The target was a PqqD family protein from Bdellovibrionota.

Target sequence: MNPKIKSNISWQRIEDEVLIMDTAYQKKAHSLNSTASFIWEHCNGTNSIEDIAKLLSDNYETNLAESTEDVKEVINQLKSFDLLESF

Starting nanobody, numbered sequentially along the chain: QVQLQESGGGLVQAGGSLRLSCAASGQTSDIVAMGWFRQAPGKEREFVALINLNGGSTYYADSVQGRFTISRDNAETTVYLQMNSLKPEDTAVYYCAARFKSNGEYVLGDYYWGQGTQVTVSS

A model of the two together, with the target as the first chain:
Amino acid sequence: MNPKIKSNISWQRIEDEVLIMDTAYQKKAHSLNSTASFIWEHCNGTNSIEDIAKLLSDNYETNLAESTEDVKEVINQLKSFDLLESF
Amino acid sequence: QVQLQESGGGLVQAGGSLRLSCAASGQTSDIVAMGWFRQAPGKEREFVALINLNGGSTYYADSVQGRFTISRDNAETTVYLQMNSLKPEDTAVYYCAARFKSNGEYVLGDYYWGQGTQVTVSS
């Protein structure tokens, strides 16, 4: 499973946080913490959850098991907001 | 449940200045940050400036750093954008934004937008 941001989602990084634009009415956007922002930026359709977890673990000096759980939780939340392509 | 009212837009010559205001009213107790975004015709809405209401930290887009200053009124939930040394490239509709706190661990909050105020910079 390779998570991928929907092509119609606009977003930009502001310092350590990603801001995701909800383009439906341009009245709402989501701000992600630094961990979720890193994960978001690697949801490009070519990285598996395991790939993203390894990248996260290396970047934040955390163990791989913890990073894998963080990635899974973030992916689930992003899916609940309807921000990811179906897989 | 919250209303954002922008004011202060208008037509100005390049090199000039404008000051935008945004007042938040209604259920404002959960607002944790306020700021400004802008949208030029045919372009995506982009970040301009943000101020954190709990610590006063400010953040700016690179394109406006050193020219624009965001500030807030200590007595009210009102923010200002002082725009100096304006360029034609600053022409856009400027939207006030408020970020509300979130219960989620990974989502810090959601932004809501005002109606926008037009800024036009002529050469």
């Amino acid at each position: 499973m390779n998570p991928k941001i929907k092509s119609n989602i606009s977003w930009q990084r502001i310092e350590d946080e990603v801001l995701i634009m909800d383009t439906a009415y341009q009245k709402k956007a989501h701000s992600l913490n630094s961990t979720a922002s890193f994960i978001w930026e690697h949801c490009n359709g070519t990285n598996s959850i395991e790939d993203i977890a390894k990248l996260l673990s290396d970047n934040y000096e955390t163990n791989l098991a913890e990073s894998t759980e963080d990635v899974k939780e973030v992916i689930n939340q992003l899916k609940s907001f309807d921000l990811l392509e179906s897989f | 449940q919250v209303q954002l009212q922008e004011s202060g837009g208008g037509l100005v010559q390049a090199g000039g200045s404008l000051r935008l205001s945004c007042a938040a009213s209604g259920q404002t107790s959960d607002i944790v940050a306020m700021g400004w975004f802008r949208q030029a015709p045919g372009k995506e809405r982009e970040f301009v400036a943000l101020i954190n209401l709990n610590g006063g930290s400010t953040y700016y887009a690179d394109s406006v750093q050193g020219r624009f200053t965001i500030s807030r009124d200590n007595a009210e939930t009102t923010v200002y954008l002082q725009m100096n040394s304006l360029k034609p490239e600053d022409t856009a509709v400027y939207y006030c934004a408020a970020r509300f706190k979130s219960n989620g661990e990974y989502v810090l909050g959601d932004y809501y937008w005002g109606q926008g105020t037009q800024v036009t910079v002529s050469s």

All structures and effects on binding described here were computed, not measured, and may be mistaken.

The first step put glutamine in place of Leu108 and isoleucine in place of Gly109 in the binder's CDR3 loop. Computed binding went up, and this design became the parent. Gln108 kept a backbone hydrogen bond with the target's Ser31 but gave up leucine's packing on Glu17, Ser31, Leu32 and Asn33. Ile109 traded glycine's backbone bond with Ser31 for packing against the target's Lys28, His30 and Phe81. Covering that aromatic patch may have outweighed the losses, though neither mutation was tested alone.

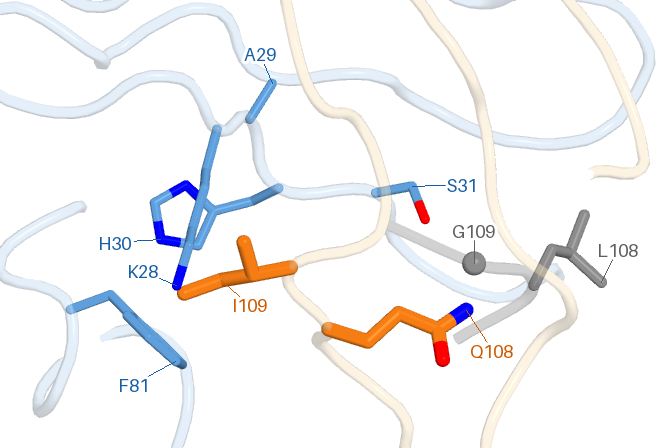
Gln108 and Ile109 (orange) near the target's Lys28, His30, Ser31 and Phe81 (blue), with the old binder laid onto the new pose and its residues in gray. The close-ups each come from a single predicted structure, whose polar contacts are dashed; the description keeps to bonds found in a majority of the models.

With aspartate in place of Tyr106 and phenylalanine in place of Ile109, the binder was inferior by the score. The model could not place it reliably. Tyr106 had lain across the target's Ala36, Val74 and Gln77 and hydrogen-bonded to Asp70. Aspartate would cover less and might be repelled by the target's Asp70 and Glu73, although the bulkier Phe109 could also have contributed.

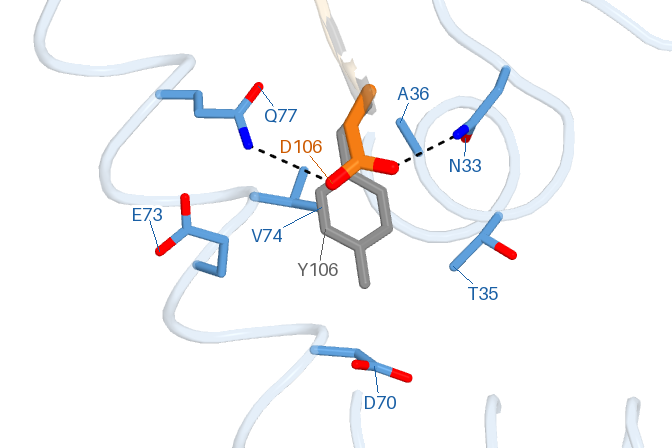
Aspartate in place of Tyr106, with the target's Asn33, Asp70, Glu73, Val74 and Gln77.

Phenylalanine in place of Ser102, also in CDR3, was strongly disfavored by the calculation. The serine had made no lasting contact with the target, and the variant had no dependable pose, so the contacts offered no explanation. Perhaps the loop, as then arranged, could not accommodate a large ring.

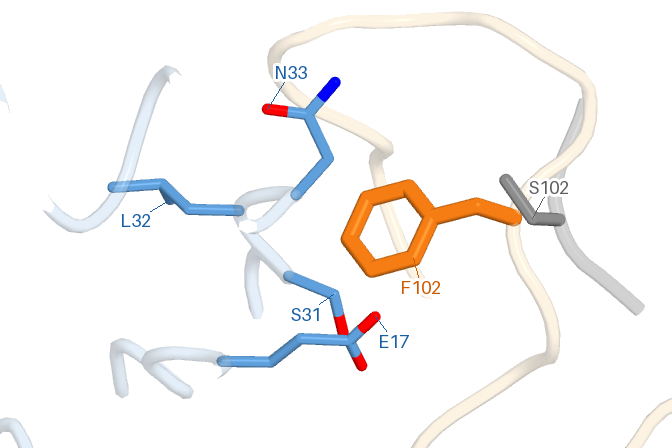
Phenylalanine in place of Ser102, with the target's Glu17, Ser31, Leu32 and Asn33.

Serine in place of Asp110 made the nanobody more likely to bind, by the model, and was carried forward. Both residues formed a backbone hydrogen bond with the target's Ala29 and a hydrogen bond to Ser31, so the local contacts did not explain the gain. The binder's Arg99 did acquire a salt bridge with the target's Glu15, possibly helped by the removal of a negative charge from the loop.

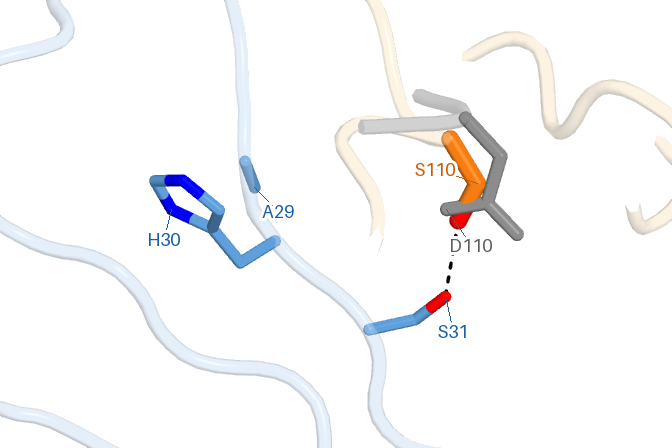
Serine in place of Asp110, beside the target's Ala29, His30 and Ser31.

Next came proline in place of Val107 and tryptophan in place of Tyr111, and computed binding fell sharply. No convincing complex emerged. Val107 had nestled among the target's His30, Leu32, Gln77, Leu78 and Phe81, while Tyr111 had rested on Leu19 and Ser31. Proline restricts the backbone and tryptophan needs more room, and either might have upset this arrangement of CDR3.

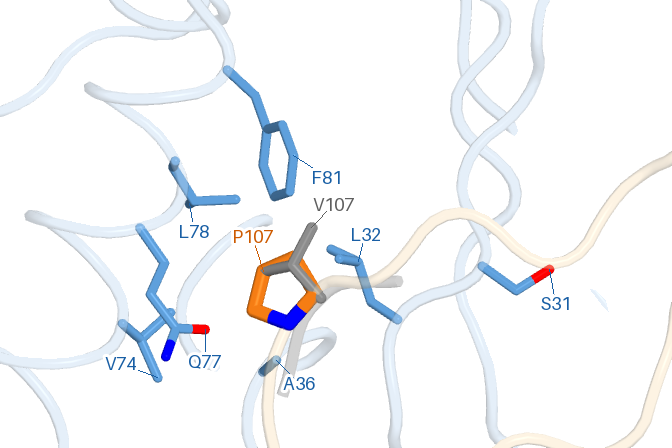
Proline in place of Val107, with the target's Leu32, Gln77, Leu78 and Phe81.

The following step combined phenylalanine in place of Ser102 with isoleucine in place of Gln108. The calculation favored the pair, which gave the new parent. The binder shifted on the target, and the previously idle position 102 now packed against the target's Ser31, Leu32 and Asn33. Ile108 exchanged glutamine's backbone bond with Ser31 for contact with the target's His30, Leu32 and Phe81, a largely nonpolar patch suited to a branched hydrocarbon. The binder's Phe47 gained packing on the target's Leu19, while Arg99 lost its bridge to Glu15. Since Phe102 alone had fared badly, it apparently depended on Ile108, the newly inherited Ser110, or both.

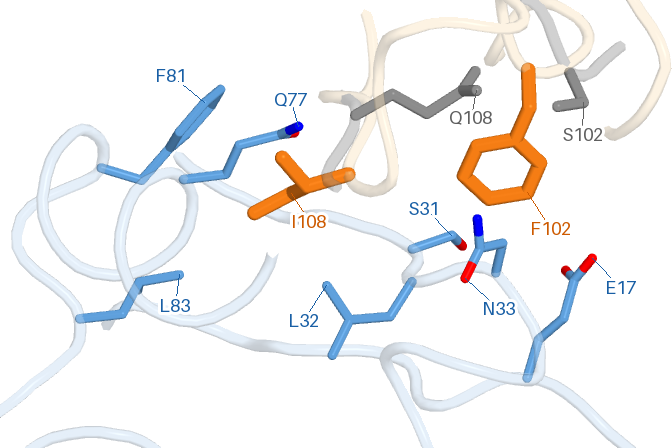
Phenylalanine in place of Ser102 and isoleucine in place of Gln108, with the target's Ser31, Leu32, Asn33 and Phe81.

A variant with serine in place of Tyr106 and arginine in place of Ser110 was far inferior by the score. Its pose was uncertain. In the parent, Tyr106 only grazed the target's Asn33 and Gln77, whereas Ser110 hydrogen-bonded to His30. A long, charged arginine may have fitted poorly there, but its effect could not be separated from the loss of the tyrosine ring.

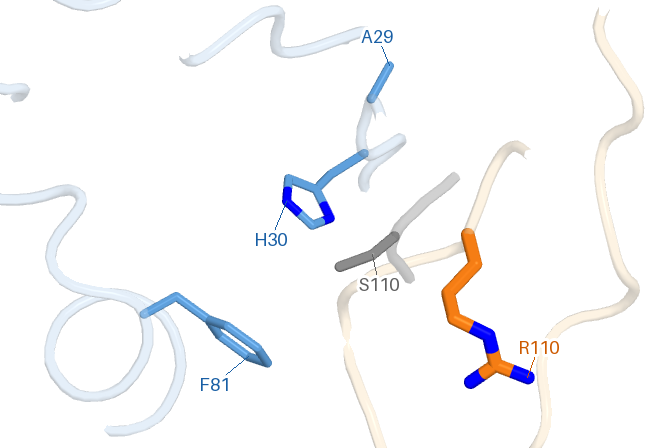
Arginine in place of Ser110, near the target's Ala29, His30 and Phe81.

Isoleucine in place of Phe102, together with leucine in place of Tyr111, left the nanobody much less likely to bind, by the model. No trustworthy pose was found. Phe102 had covered the target's Ser31 to Asn33, and Tyr111 had packed on Leu19, Ala29 and His30 while hydrogen-bonding to Ser31. The replacements stayed hydrophobic but lacked flat rings, suggesting that shape mattered at one or both sites.

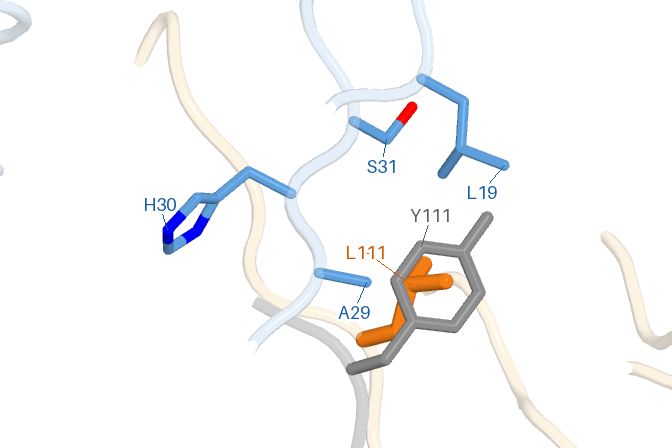
Leucine in place of Tyr111, with the target's Leu19, Ala29, His30 and Ser31.

Computed binding went down steeply with leucine in place of both Val107 and Tyr111. Leu107 kept valine's backbone bonds to the target's Asn33 and Gln77, and touched Glu73 instead of Ala36. Leu111 retained the packing on the target's Leu19, Ala29 and His30 but could not reproduce tyrosine's hydrogen bond to Ser31, and the binder's Arg99 lost its bond to that serine too. These modest changes only partly explained so large a drop.

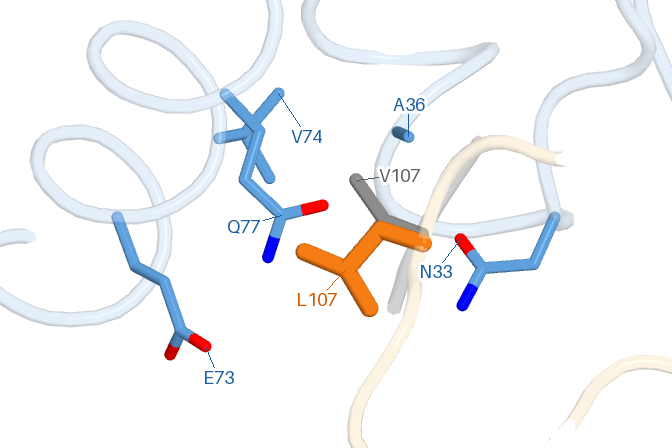
Leucine in place of Val107, among the target's Asn33, Ala36, Glu73, Val74 and Gln77.

The calculation heavily disfavored alanine in place of Ser110. This mutation removed only the hydroxyl, and with it the means of hydrogen-bonding to the target's His30, yet the model no longer settled on a pose. A small polar side chain therefore seemed important here, consistent with the earlier result for the arginine variant.

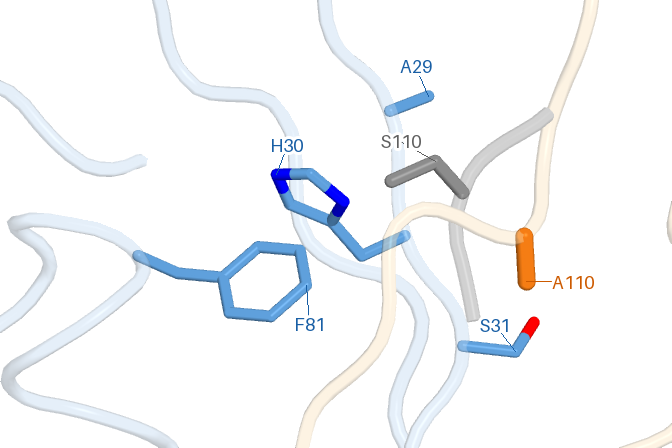
Alanine in place of Ser110, laid onto the parent's pose beside the target's Ala29, His30, Ser31 and Phe81.

Aspartate in place of Tyr59, in CDR2, was paired with leucine in place of Phe102. By the score, the result was greatly inferior, and it could not be positioned with confidence. Tyr59 had packed on the target's Ile14 and Glu15 and hydrogen-bonded to the latter, so aspartate would set like charges close together. Leucine may also have covered the target's Ser31 to Asn33 less well than phenylalanine.

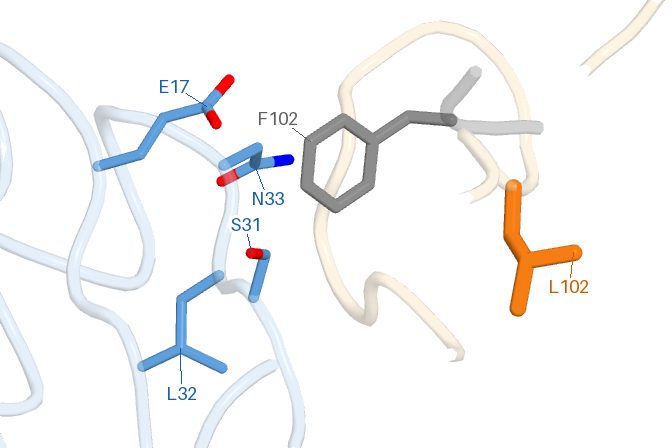
Leucine in place of Phe102, laid onto the parent's pose with the target's Glu17, Ser31, Leu32 and Asn33.

With histidine in place of Val107 and threonine in place of Tyr111, binding became far less likely, by the model. The complex was poorly defined. Histidine brought a larger, polar ring to valine's seat by the target's Ala36 and Val74, and threonine was probably too short to span Leu19, Ala29 and His30. Either mismatch could have been responsible.

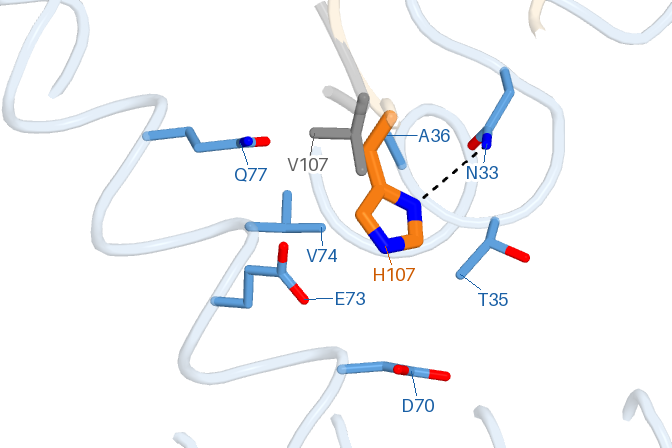
Histidine in place of Val107, with the target's Asn33, Ala36, Val74 and Gln77.

Another step placed asparagine in place of Tyr59 and arginine in place of Tyr111. Computed binding dropped a long way, with no reliable pose. The two tyrosines had combined hydrogen bonding with packing on the target's Ile14 and Leu19, respectively. Their replacements could still donate hydrogen bonds, but presumably made poorer covers for those nonpolar side chains.

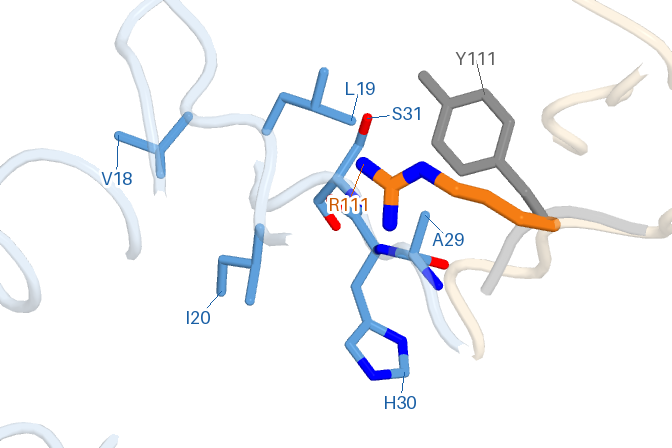
Arginine in place of Tyr111, laid onto the parent's pose near the target's Leu19, Ala29, His30 and Ser31.

Threonine in place of Ile109 and tryptophan in place of Tyr111 left computed binding about level, and the parent was retained. In this pose position 109 met the target's Ser31 through a backbone bond, which threonine preserved. Trp111 reproduced tyrosine's packing on the target's Leu19, Ala29 and His30 and its bonds to Ala29 and Ser31, as suits another aromatic hydrogen-bond donor. The binder's Arg99 lost its bond to Ser31.

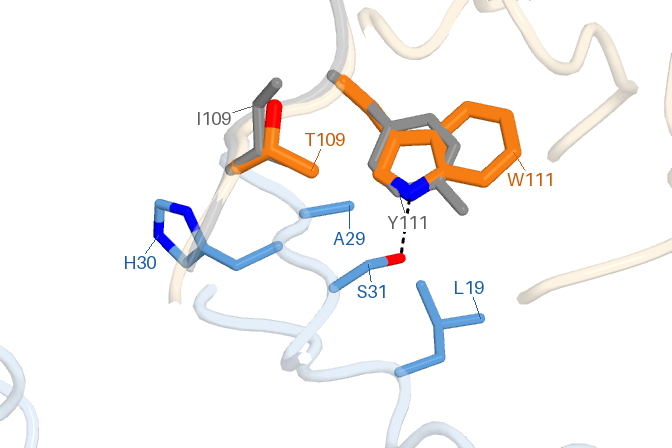
Threonine in place of Ile109 and tryptophan in place of Tyr111, with the target's Leu19, Ala29, His30 and Ser31.

Glutamate in place of Leu50, in CDR2, was far inferior by the score and yielded no credible pose. The leucine had only brushed the target's Ile14, so lost contact alone was an unlikely cause. A charge beside that hydrophobic residue, near the target's acidic Glu15 and Glu17, may have been costly.

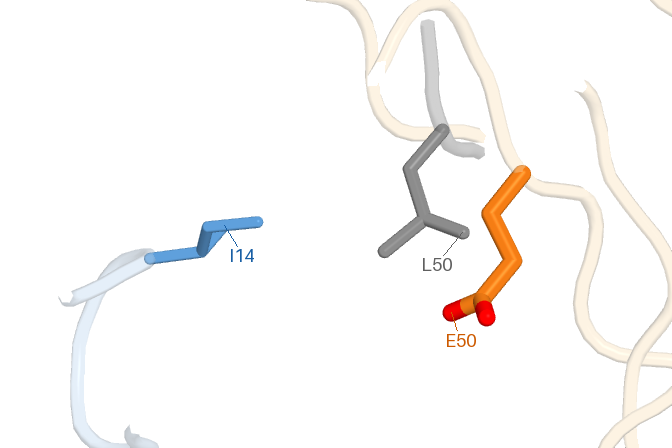
Glutamate in place of Leu50, next to the target's Ile14.

Alanine in place of Val107 with glycine in place of Tyr111 was strongly disfavored by the calculation. The backbone bonds with the target's Asn33 and Ala29 survived, but position 107 no longer packed on Ala36, Val74 or Gln77, nor position 111 on Leu19, Ala29 or His30. The binder shifted, and its framework residues Phe37 and Phe47 lost their contacts with the target's Ala29 and Leu19, respectively. Backbone pairing alone appeared insufficient.

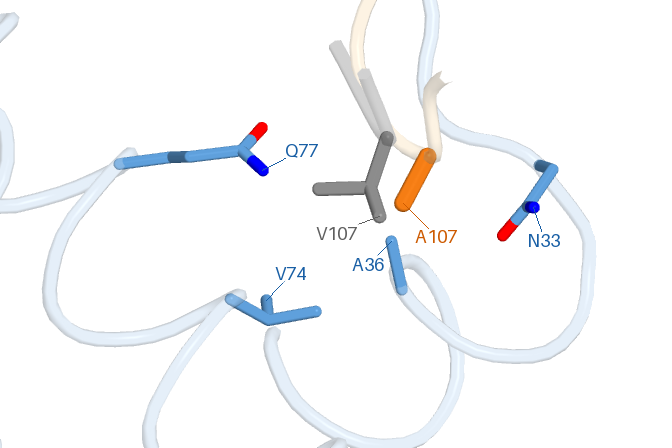
Alanine in place of Val107, with the target's Asn33, Ala36, Val74 and Gln77.

Proline in place of Val107 and tryptophan in place of Tyr111 were then tried on the current parent. Computed binding rose, and both were kept. Pro107 held the backbone bond with the target's Asn33 and packed on Val74 and Gln77, though it lost Ala36 and the backbone bond to Gln77. Trp111 matched tyrosine's contacts, and Arg99 again lost its bond to the target's Ser31, so the contacts did not account for the gain. Proline may have stiffened the loop in a useful shape. The pair had fared badly before Phe102 and Ile108 arrived, when position 107 occupied the patch by the target's Phe81 that Ile108 later took over.

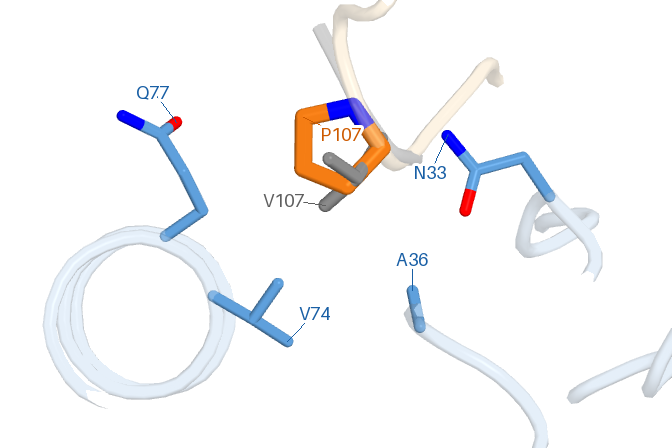
Proline in place of Val107, against the target's Asn33, Ala36, Val74 and Gln77.

That design was the best overall, with a confidently modelled interface, and was far more likely to bind than the starting nanobody, by the model. It carried Phe102, Pro107, Ile108, Ile109, Ser110 and Trp111.

Final sequence: QVQLQESGGGLVQAGGSLRLSCAASGQTSDIVAMGWFRQAPGKEREFVALINLNGGSTYYADSVQGRFTISRDNAETTVYLQMNSLKPEDTAVYYCAARFKFNGEYPIISWYWGQGTQVTVSS

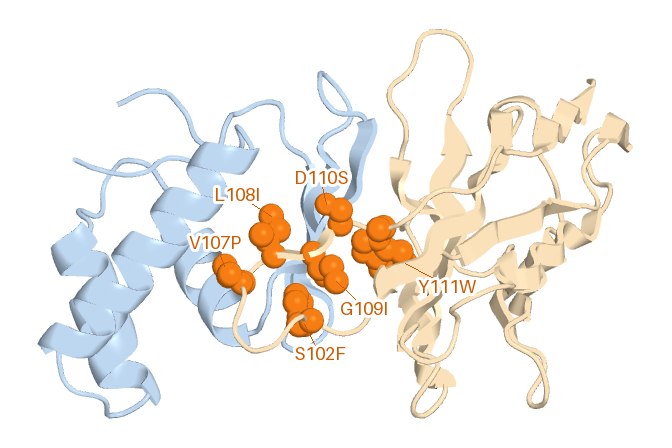
The whole final complex, with the target in pale blue, the binder in pale orange and side chains that differ from the start as orange spheres.

The predictions favored a CDR3 whose backbone paired with the target's Ala29, Ser31 and Asn33, supported by well-fitted side chains. On the binder, that meant phenylalanine at 102 over the target's Ser31 to Asn33, compact proline or valine at 107 against Val74 and Gln77, and isoleucine at 108 against His30, Leu32 and Phe81. Position 110 suited a serine bonded to the target's His30, and 111 an aromatic donor covering Leu19 and reaching Ser31, while 109 seemed to tolerate threonine. The binder's Leu50 and Tyr59 covered the target's Ile14, its Arg99 paired with Glu17, and its framework residues Phe37, Phe47 and Trp113 added packing around Leu19 and Ala29.

The calculations disfavored variants that put acidic residues near the target's acidic groups, removed the hydroxyl at binder position 110, or gave up the rings at 59, 102 or 111, although most of these changes were tested only in pairs. The preferences also depended on context, since Phe102 and the Pro107 and Trp111 pair were favored only once other CDR3 residues had changed.